An antibody Fv against an archaeal acylphosphatase

The binder, an antibody Fv, covered a surface of loops and neighbouring helix and strand on acylphosphatase from a Micrarchaeota archaeon. All structures and outcomes here were predicted, with no measured affinities behind them.

Target sequence: MAFCAHLIAKGKVQGVNFRWYVQQTAKELGLTGWVKNLQDGTVEIFCESETEKEYRDFLGRVENGGQGRGPSAISVEEVKVVDFERDIPRKHDYFNIEY

Starting Fv: VH: EVQLQQSGAEVVRSGASVKLSCTASGFSIEFAQVHWVKQRPEKGLEWIGWIFHDGNTTYVPKFQGKATMTADTSSNTAYLQLSSLTSEDTAVYYCNAYLLSPESSDYYWGQGTLVTVSA VL: DIVMTQSQKFMSTSVGDRVSITCKASQNVNKYVAWYQQKPGQSPKLMIYSASTRFTGVPDRFTGSGSGTDFTLTISNMQSEDLADYFCQQYNSDRYTFGAGTKLELK

Computed backbone of the complex, before any changes:
Amino acid sequence: MAFCAHLIAKGKVQGVNFRWYVQQTAKELGLTGWVKNLQDGTVEIFCESETEKEYRDFLGRVENGGQGRGPSAISVEEVKVVDFERDIPRKHDYFNIEY
Amino acid sequence: EVQLQQSGAEVVRSGASVKLSCTASGFSIEFAQVHWVKQRPEKGLEWIGWIFHDGNTTYVPKFQGKATMTADTSSNTAYLQLSSLTSEDTAVYYCNAYLLSPESSDYYWGQGTLVTVSA
Amino acid sequence: DIVMTQSQKFMSTSVGDRVSITCKASQNVNKYVAWYQQKPGQSPKLMIYSASTRFTGVPDRFTGSGSGTDFTLTISNMQSEDLADYFCQQYNSDRYTFGAGTKLELK
């Protein structure tokens, strides 16, 4: 059973390889789900984790944007948790970038 | 001990092509955007574009058709090819990298490569 | 494209002075401006990004300010090693552009 969340990231998050950063972070922490750019300049993330600690670690890294430095740096101004659920069957095998 | 090492100076004939290299050490270009910048003494700095290891690129329109960026993660090297060279292409070309790893983010410049186009 | 204008090509200064270099964007670039230092025969070095954030290892005497269209790089207590060309750059759009540069020279 998994912890599932829908997140919206706001800031300088498009055109800066943020979706790749999210995917790599998810892979490293063992999360599954997806990430995609929205037309309003934000990024939507759906994530599934085995534990709440994994989710919190993931959310923290996403909020920090890899502590970007310099031009083309990811700059996350806000991550809104739109929905969060416990004890849901994991639906995804991987963490994919969606288009 | 992170660095970007660029290939040596080139003297090439007008109309020819040249391929410049930018090799990373101390990090993998898999985790970096590699940018290319042209500098002429009286024209200043001109941004050409960037490439990411997945093949995504952005070019300033002026350089579309002139410049072709590629990357080879197995050799940890990014390339800039310039085609149909003219005297306007005589410049120093820099690569720079913005490292996007989950552990850290850093920003590095190569030493530059002088390209001289002869008649 | 967004034009970045550095109105002064040259500035004469002395060691110990306070120097302010300006940069004006042709349209709003929010805070997405960087400043670079370049000495003869060297590649540019990133000094400031996000308008006011010092890059790692940049001395406290370098201060960036501004947002929107008007940006300033200030060097307090100017040192001889600070004599260089200084360029602003916007990265608000996907087509990054640079100012023409301001060269600091000794009086």

Numbering runs sequentially along each chain. At the start, the heavy chain lay mainly against target N17 and W20, the light chain reached target K12, and both met the target loop from R69 to S72. Each trial was compared with the best design so far, called the reference.

1. Taken alone, Y to W at light-chain position 91 was predicted to bind about as tightly as the reference. The tyrosine had rested on target P71. Tryptophan kept that contact, reached target K12 and S72, and hydrogen-bonded to K12 through its backbone. The added contacts brought no clear benefit, and the swap was dropped.

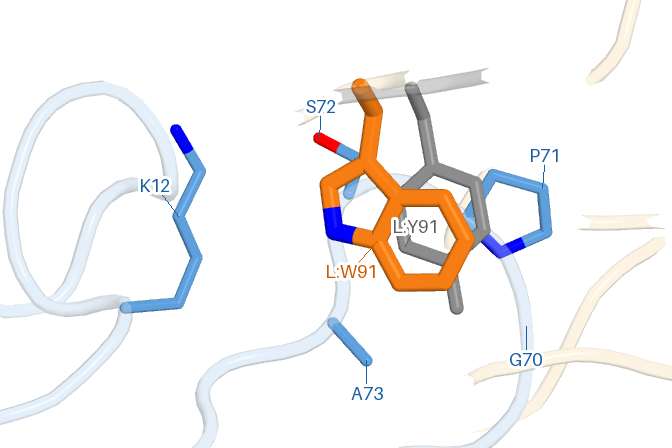
Y to W at light-chain position 91 near target K12, P71 and S72, with the old side chain gray, the new one orange and target residues blue. Each close-up shows one of several predicted models, with close polar atoms joined by dashes; the discussion ignores those that don't recur across predictions.

2. Together, Y to H at heavy-chain position 107 and Y to L at light-chain position 91 appeared to disfavor predicted binding. Both tyrosines had lain against target P71, and the variant could not be placed reliably. Proline packs well against broad aromatic faces, so shrinking both partners may have loosened its seat. Neither swap was kept.

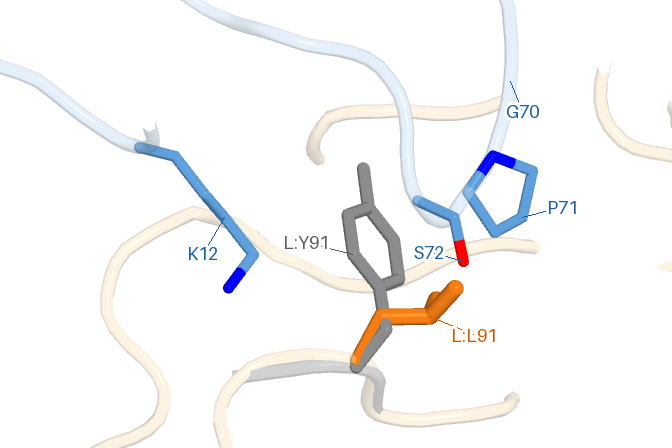
Y to L at light-chain position 91, laid onto the earlier pose, near target K12, P71 and S72.

3. Relative to the reference, Y to F at light-chain position 49 with T to I at light-chain position 56 made the modelled interaction neither stronger nor weaker. At framework position 49, phenylalanine still covered target R69 and G70 and added G68 and P71. Isoleucine could not replace threonine's hydrogen bond to target R69. Gain and loss may have cancelled, and the reference stood.

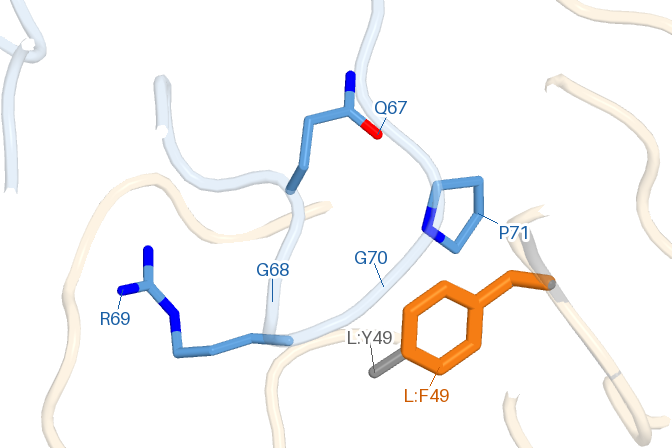
Y to F at light-chain position 49, with the old binder laid onto the new pose, beside target Q67 to P71.

4. Introducing Y to F at heavy-chain position 107, in CDR-H3, gave a predicted improvement in binding. Either ring packed on target P71, so the local contact did not explain the gain. Elsewhere, heavy-chain Q33 gained a hydrogen bond to the target V16 backbone and light-chain Y32 one to target S75, while light-chain Y96 lost its bond to target S72. This became the reference.

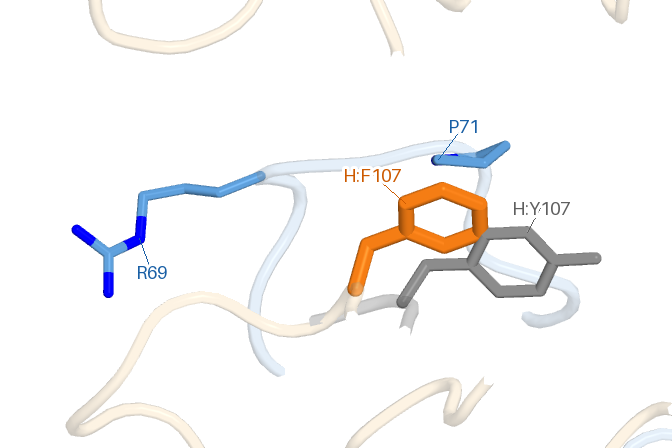
Y to F at heavy-chain position 107, near target R69 and P71.

5. The variant with F to N at heavy-chain position 52 and H to I at heavy-chain position 53 was expected to bind less tightly than the reference. In CDR-H2, F52 had covered target N17 and W20, whereas asparagine only hydrogen-bonded to N17. Isoleucine packed on both, where histidine had just brushed W20, but perhaps made a poor substitute for the lost ring. Both swaps were discarded.

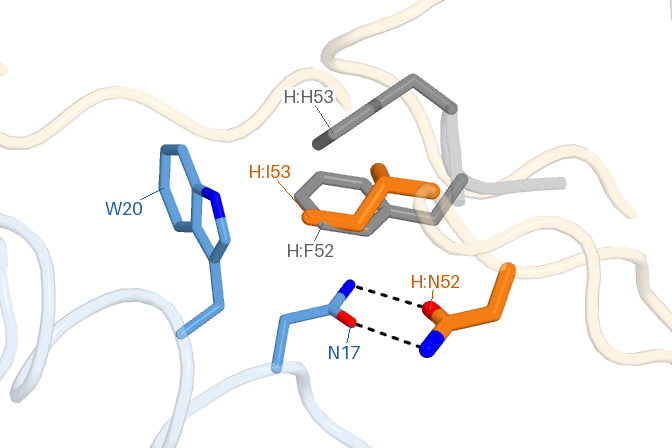
F to N at heavy-chain position 52 and H to I at 53, beside target N17 and W20.

6. On its own, A to D at light-chain position 34 appeared to disfavor predicted binding severely. The CDR-L1 alanine had only grazed target P71, and aspartate left no trustworthy pose. A carboxylate was probably costly to bury beside a nonpolar proline. Alanine stayed.

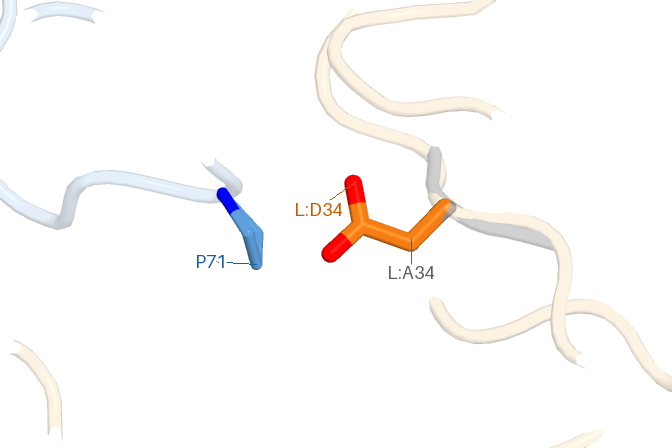
A to D at light-chain position 34, laid onto the earlier pose, near target P71.

7. Relative to the reference, N to D at heavy-chain position 56 left the computed interaction about as strong. Asparagine had skimmed target N17. Aspartate skimmed target R19 as well but formed no salt bridge, so the opposite charges were perhaps too loosely associated to matter. The swap was not retained.

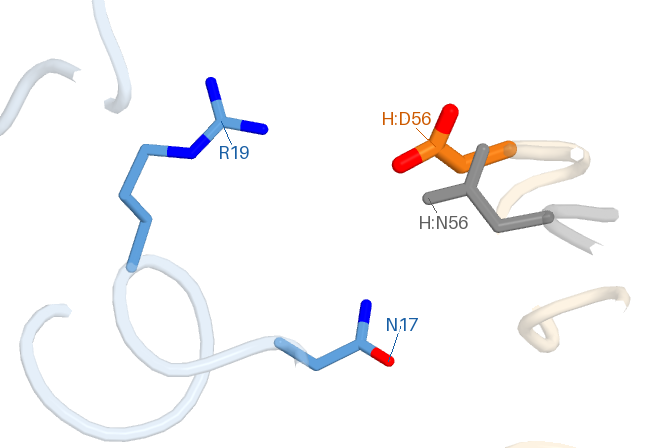
N to D at heavy-chain position 56, near target N17 and R19.

8. Combining E to D at heavy-chain position 103, Y to K at light-chain position 32 and Y to G at light-chain position 91 produced a steep decline in predicted binding. The glutamate had hardly met target R69, but Y32 had packed on target K12 and S75, and Y91 on target P71. No reliable pose emerged. Losing two rings and putting lysine near lysine were plausible causes, though no swap was tested separately. All were dropped.

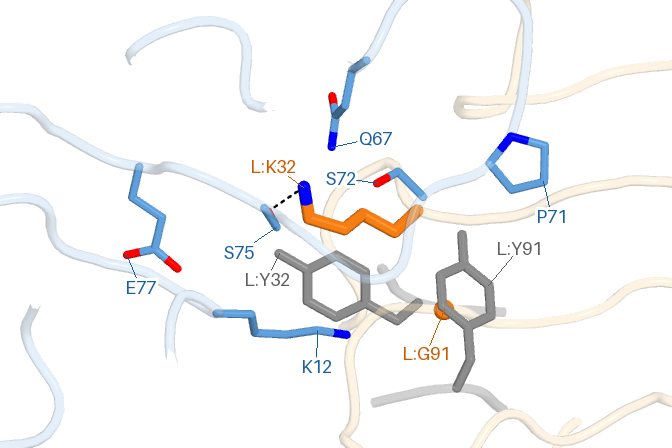
Y to K at light-chain position 32 and Y to G at 91, near target K12, P71, S75 and E77.

9. With S to Y at heavy-chain position 101 and N to Q at light-chain position 92, the variant was predicted to bind more tightly than the reference. The CDR-H3 serine had made no lasting contact. Tyrosine spread across target W20, Y21, Q24, T25 and E28, hydrogen-bonding to E28, while either amide at 92 only grazed target K12. The newly covered surface was a likely explanation, although the swaps were not separated. Both were carried forward.

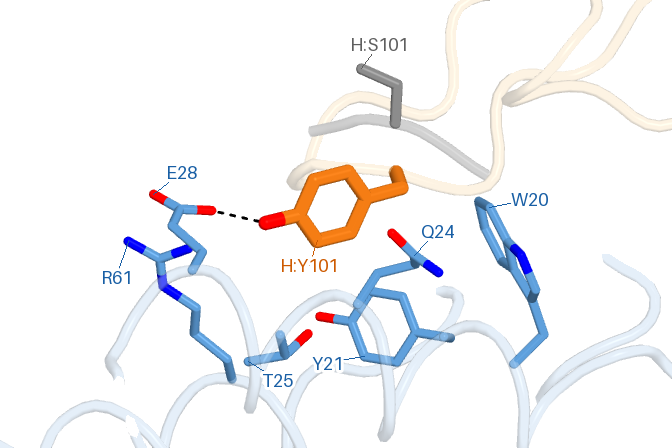
S to Y at heavy-chain position 101, near target W20, Y21, Q24, T25 and E28.

10. Taken together, Q to N at heavy-chain position 33 and F to Y at heavy-chain position 107 appeared to disfavor modelled binding. In CDR-H1, glutamine had hydrogen-bonded to target N17 and the V16 backbone, and the shorter asparagine reached only N17. Position 107 still packed on target P71. The shorter reach may have mattered, but the second swap also reversed trial 4's favorable change. The reference stood.

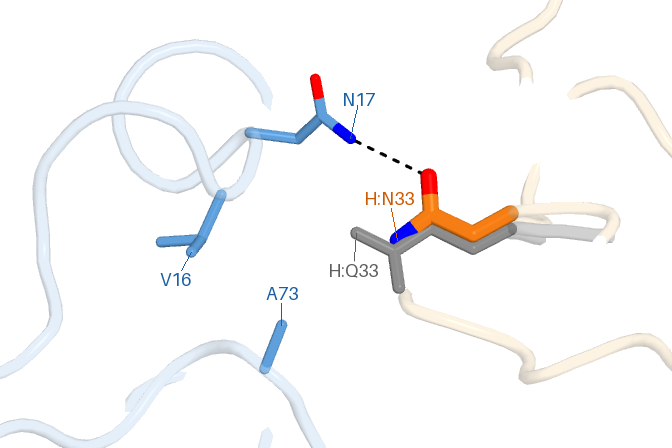
Q to N at heavy-chain position 33, near target V16 and N17.

11. Relative to the reference, Y to L at heavy-chain position 98, S to L at heavy-chain position 105 and Y to K at light-chain position 91 made the predicted interaction much weaker. Y98 had covered target G70 to S72 and hydrogen-bonded to the G66 backbone, S105 had skirted that same loop, and Y91 had rested on target P71. The complex could no longer be modelled with confidence. Lost rings, crowding or a buried charge could each have contributed, and nothing was kept.

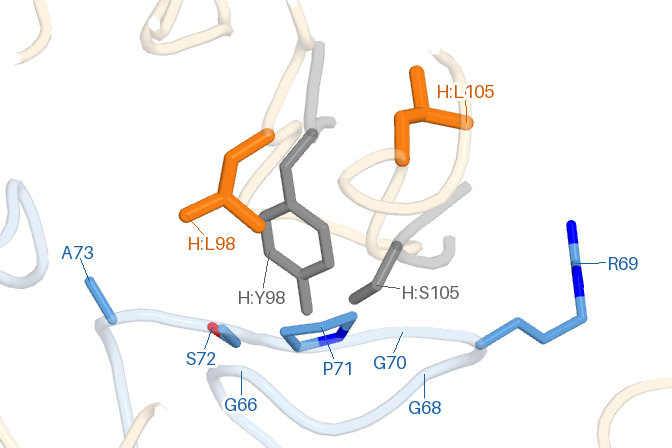
Y to L at heavy-chain position 98 and S to L at 105, laid onto the earlier pose, near target G66 and G68 to A73.

12. Introducing three heavy-chain swaps, H to F at position 53, L to G at position 99 and F to Y at position 107, improved predicted binding. Phenylalanine packed on target W20 as histidine had, but offered a less polar ring. Glycine brushed target G68, where leucine had made no stable contact, and position 107 left target P71. The pose shifted, with heavy-chain Q33 trading its backbone partner from target V16 to G15. Credit could not be divided, and all three swaps entered the reference.

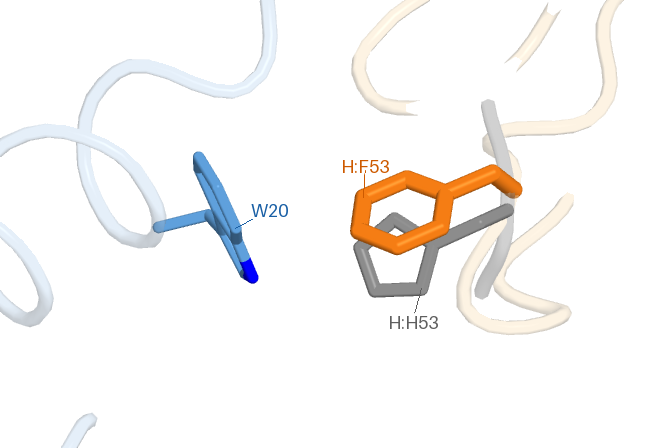
H to F at heavy-chain position 53, beside target W20.

13. Taken alone, F to L at heavy-chain position 52 was expected to bind far less tightly than the reference. Leucine kept phenylalanine's contact with target N17 but lost W20, as asparagine had in trial 5. This suggested that the position needed an aromatic ring's reach and flat face, beyond mere hydrophobicity. Phenylalanine stayed.

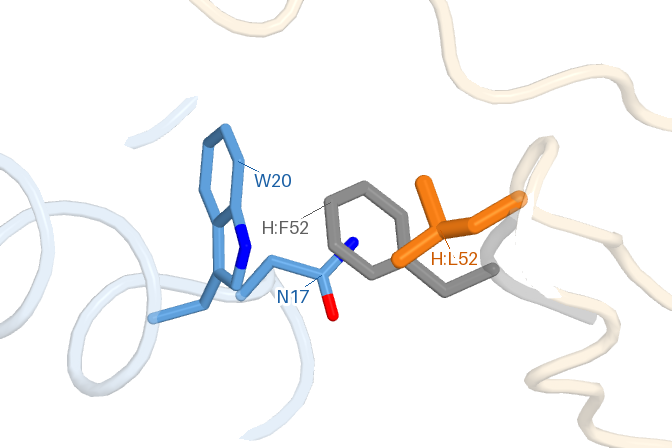
F to L at heavy-chain position 52, beside target N17 and W20.

14. As a pair, Y to W at light-chain position 32 and Y to H at light-chain position 96 appeared to favor predicted binding. Y32 had packed on target K12 and hydrogen-bonded to its backbone and to E77. Tryptophan gave up those bonds but lay across target G11, K12, S75 and E77, while histidine lost Y96's bond to target S72. Broader packing on the strands may have outweighed the lost bonds. Both swaps were adopted.

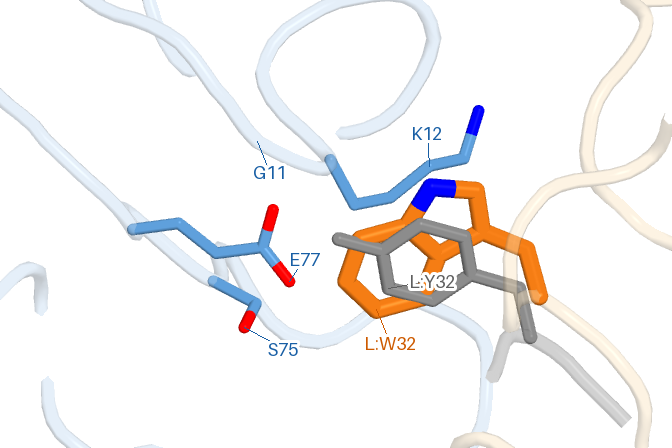
Y to W at light-chain position 32, near target G11, K12, S75 and E77.

15. Relative to the reference, Y to R at light-chain position 49 made the computed interaction much weaker. Tyrosine had covered target R69, G70 and P71, while arginine touched only P71, and heavy-chain Q33 and H35 lost hydrogen bonds to target S72. Since phenylalanine had been tolerated here in trial 3, the missing ring or repulsion from target R69 was the probable cause. The swap was rejected.

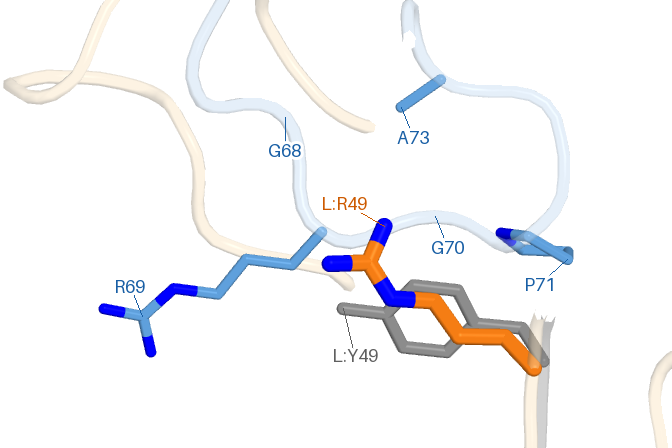
Y to R at light-chain position 49, beside target G68 to P71.

The design from trial 14 was the overall best, with a confidently modelled interface and far better predicted binding than the start. It carried heavy-chain F53, G99 and Y101 and light-chain W32, Q92 and H96, with heavy-chain position 107 back at tyrosine.

Final Fv: VH: EVQLQQSGAEVVRSGASVKLSCTASGFSIEFAQVHWVKQRPEKGLEWIGWIFFDGNTTYVPKFQGKATMTADTSSNTAYLQLSSLTSEDTAVYYCNAYGLYPESSDYYWGQGTLVTVSA VL: DIVMTQSQKFMSTSVGDRVSITCKASQNVNKWVAWYQQKPGQSPKLMIYSASTRFTGVPDRFTGSGSGTDFTLTISNMQSEDLADYFCQQYQSDRHTFGAGTKLELK

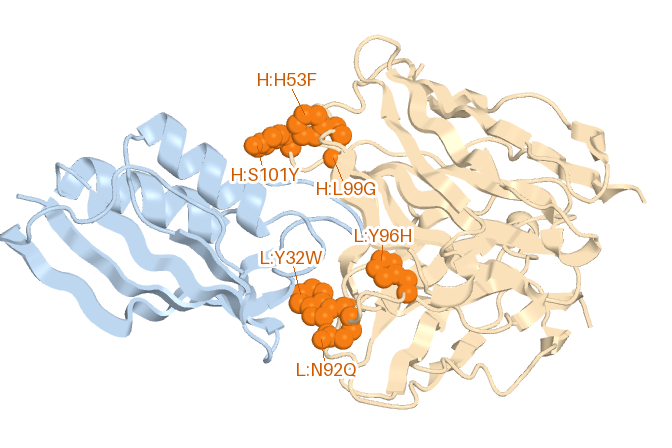
The whole final complex, with the target pale blue, the binder pale orange and side chains that differ from the start as orange spheres.

The predictions favored aromatic cover on three patches of this target. On the helix, heavy-chain F31, F52 and F53 met W20 and heavy-chain Y101 met Y21, with the evidence clearest for F52. Around the P71 loop lay heavy-chain Y98 and light-chain Y49 and Y91, with phenylalanine tolerated at 49 and tryptophan at 91. On the strands, light-chain W32 offered a broad face to K12 and its neighbours.

Polar partners completed the modelled interface: the long amide of heavy-chain Q33 bonded to target G15, N17 and S72, heavy-chain D106 paired with target R69, and light-chain K31 with target E77. The predictions argued against replacing the central rings with small or aliphatic side chains, putting an acid at light-chain position 34 beside target P71, or putting a positive charge at light-chain position 49 beside target R69.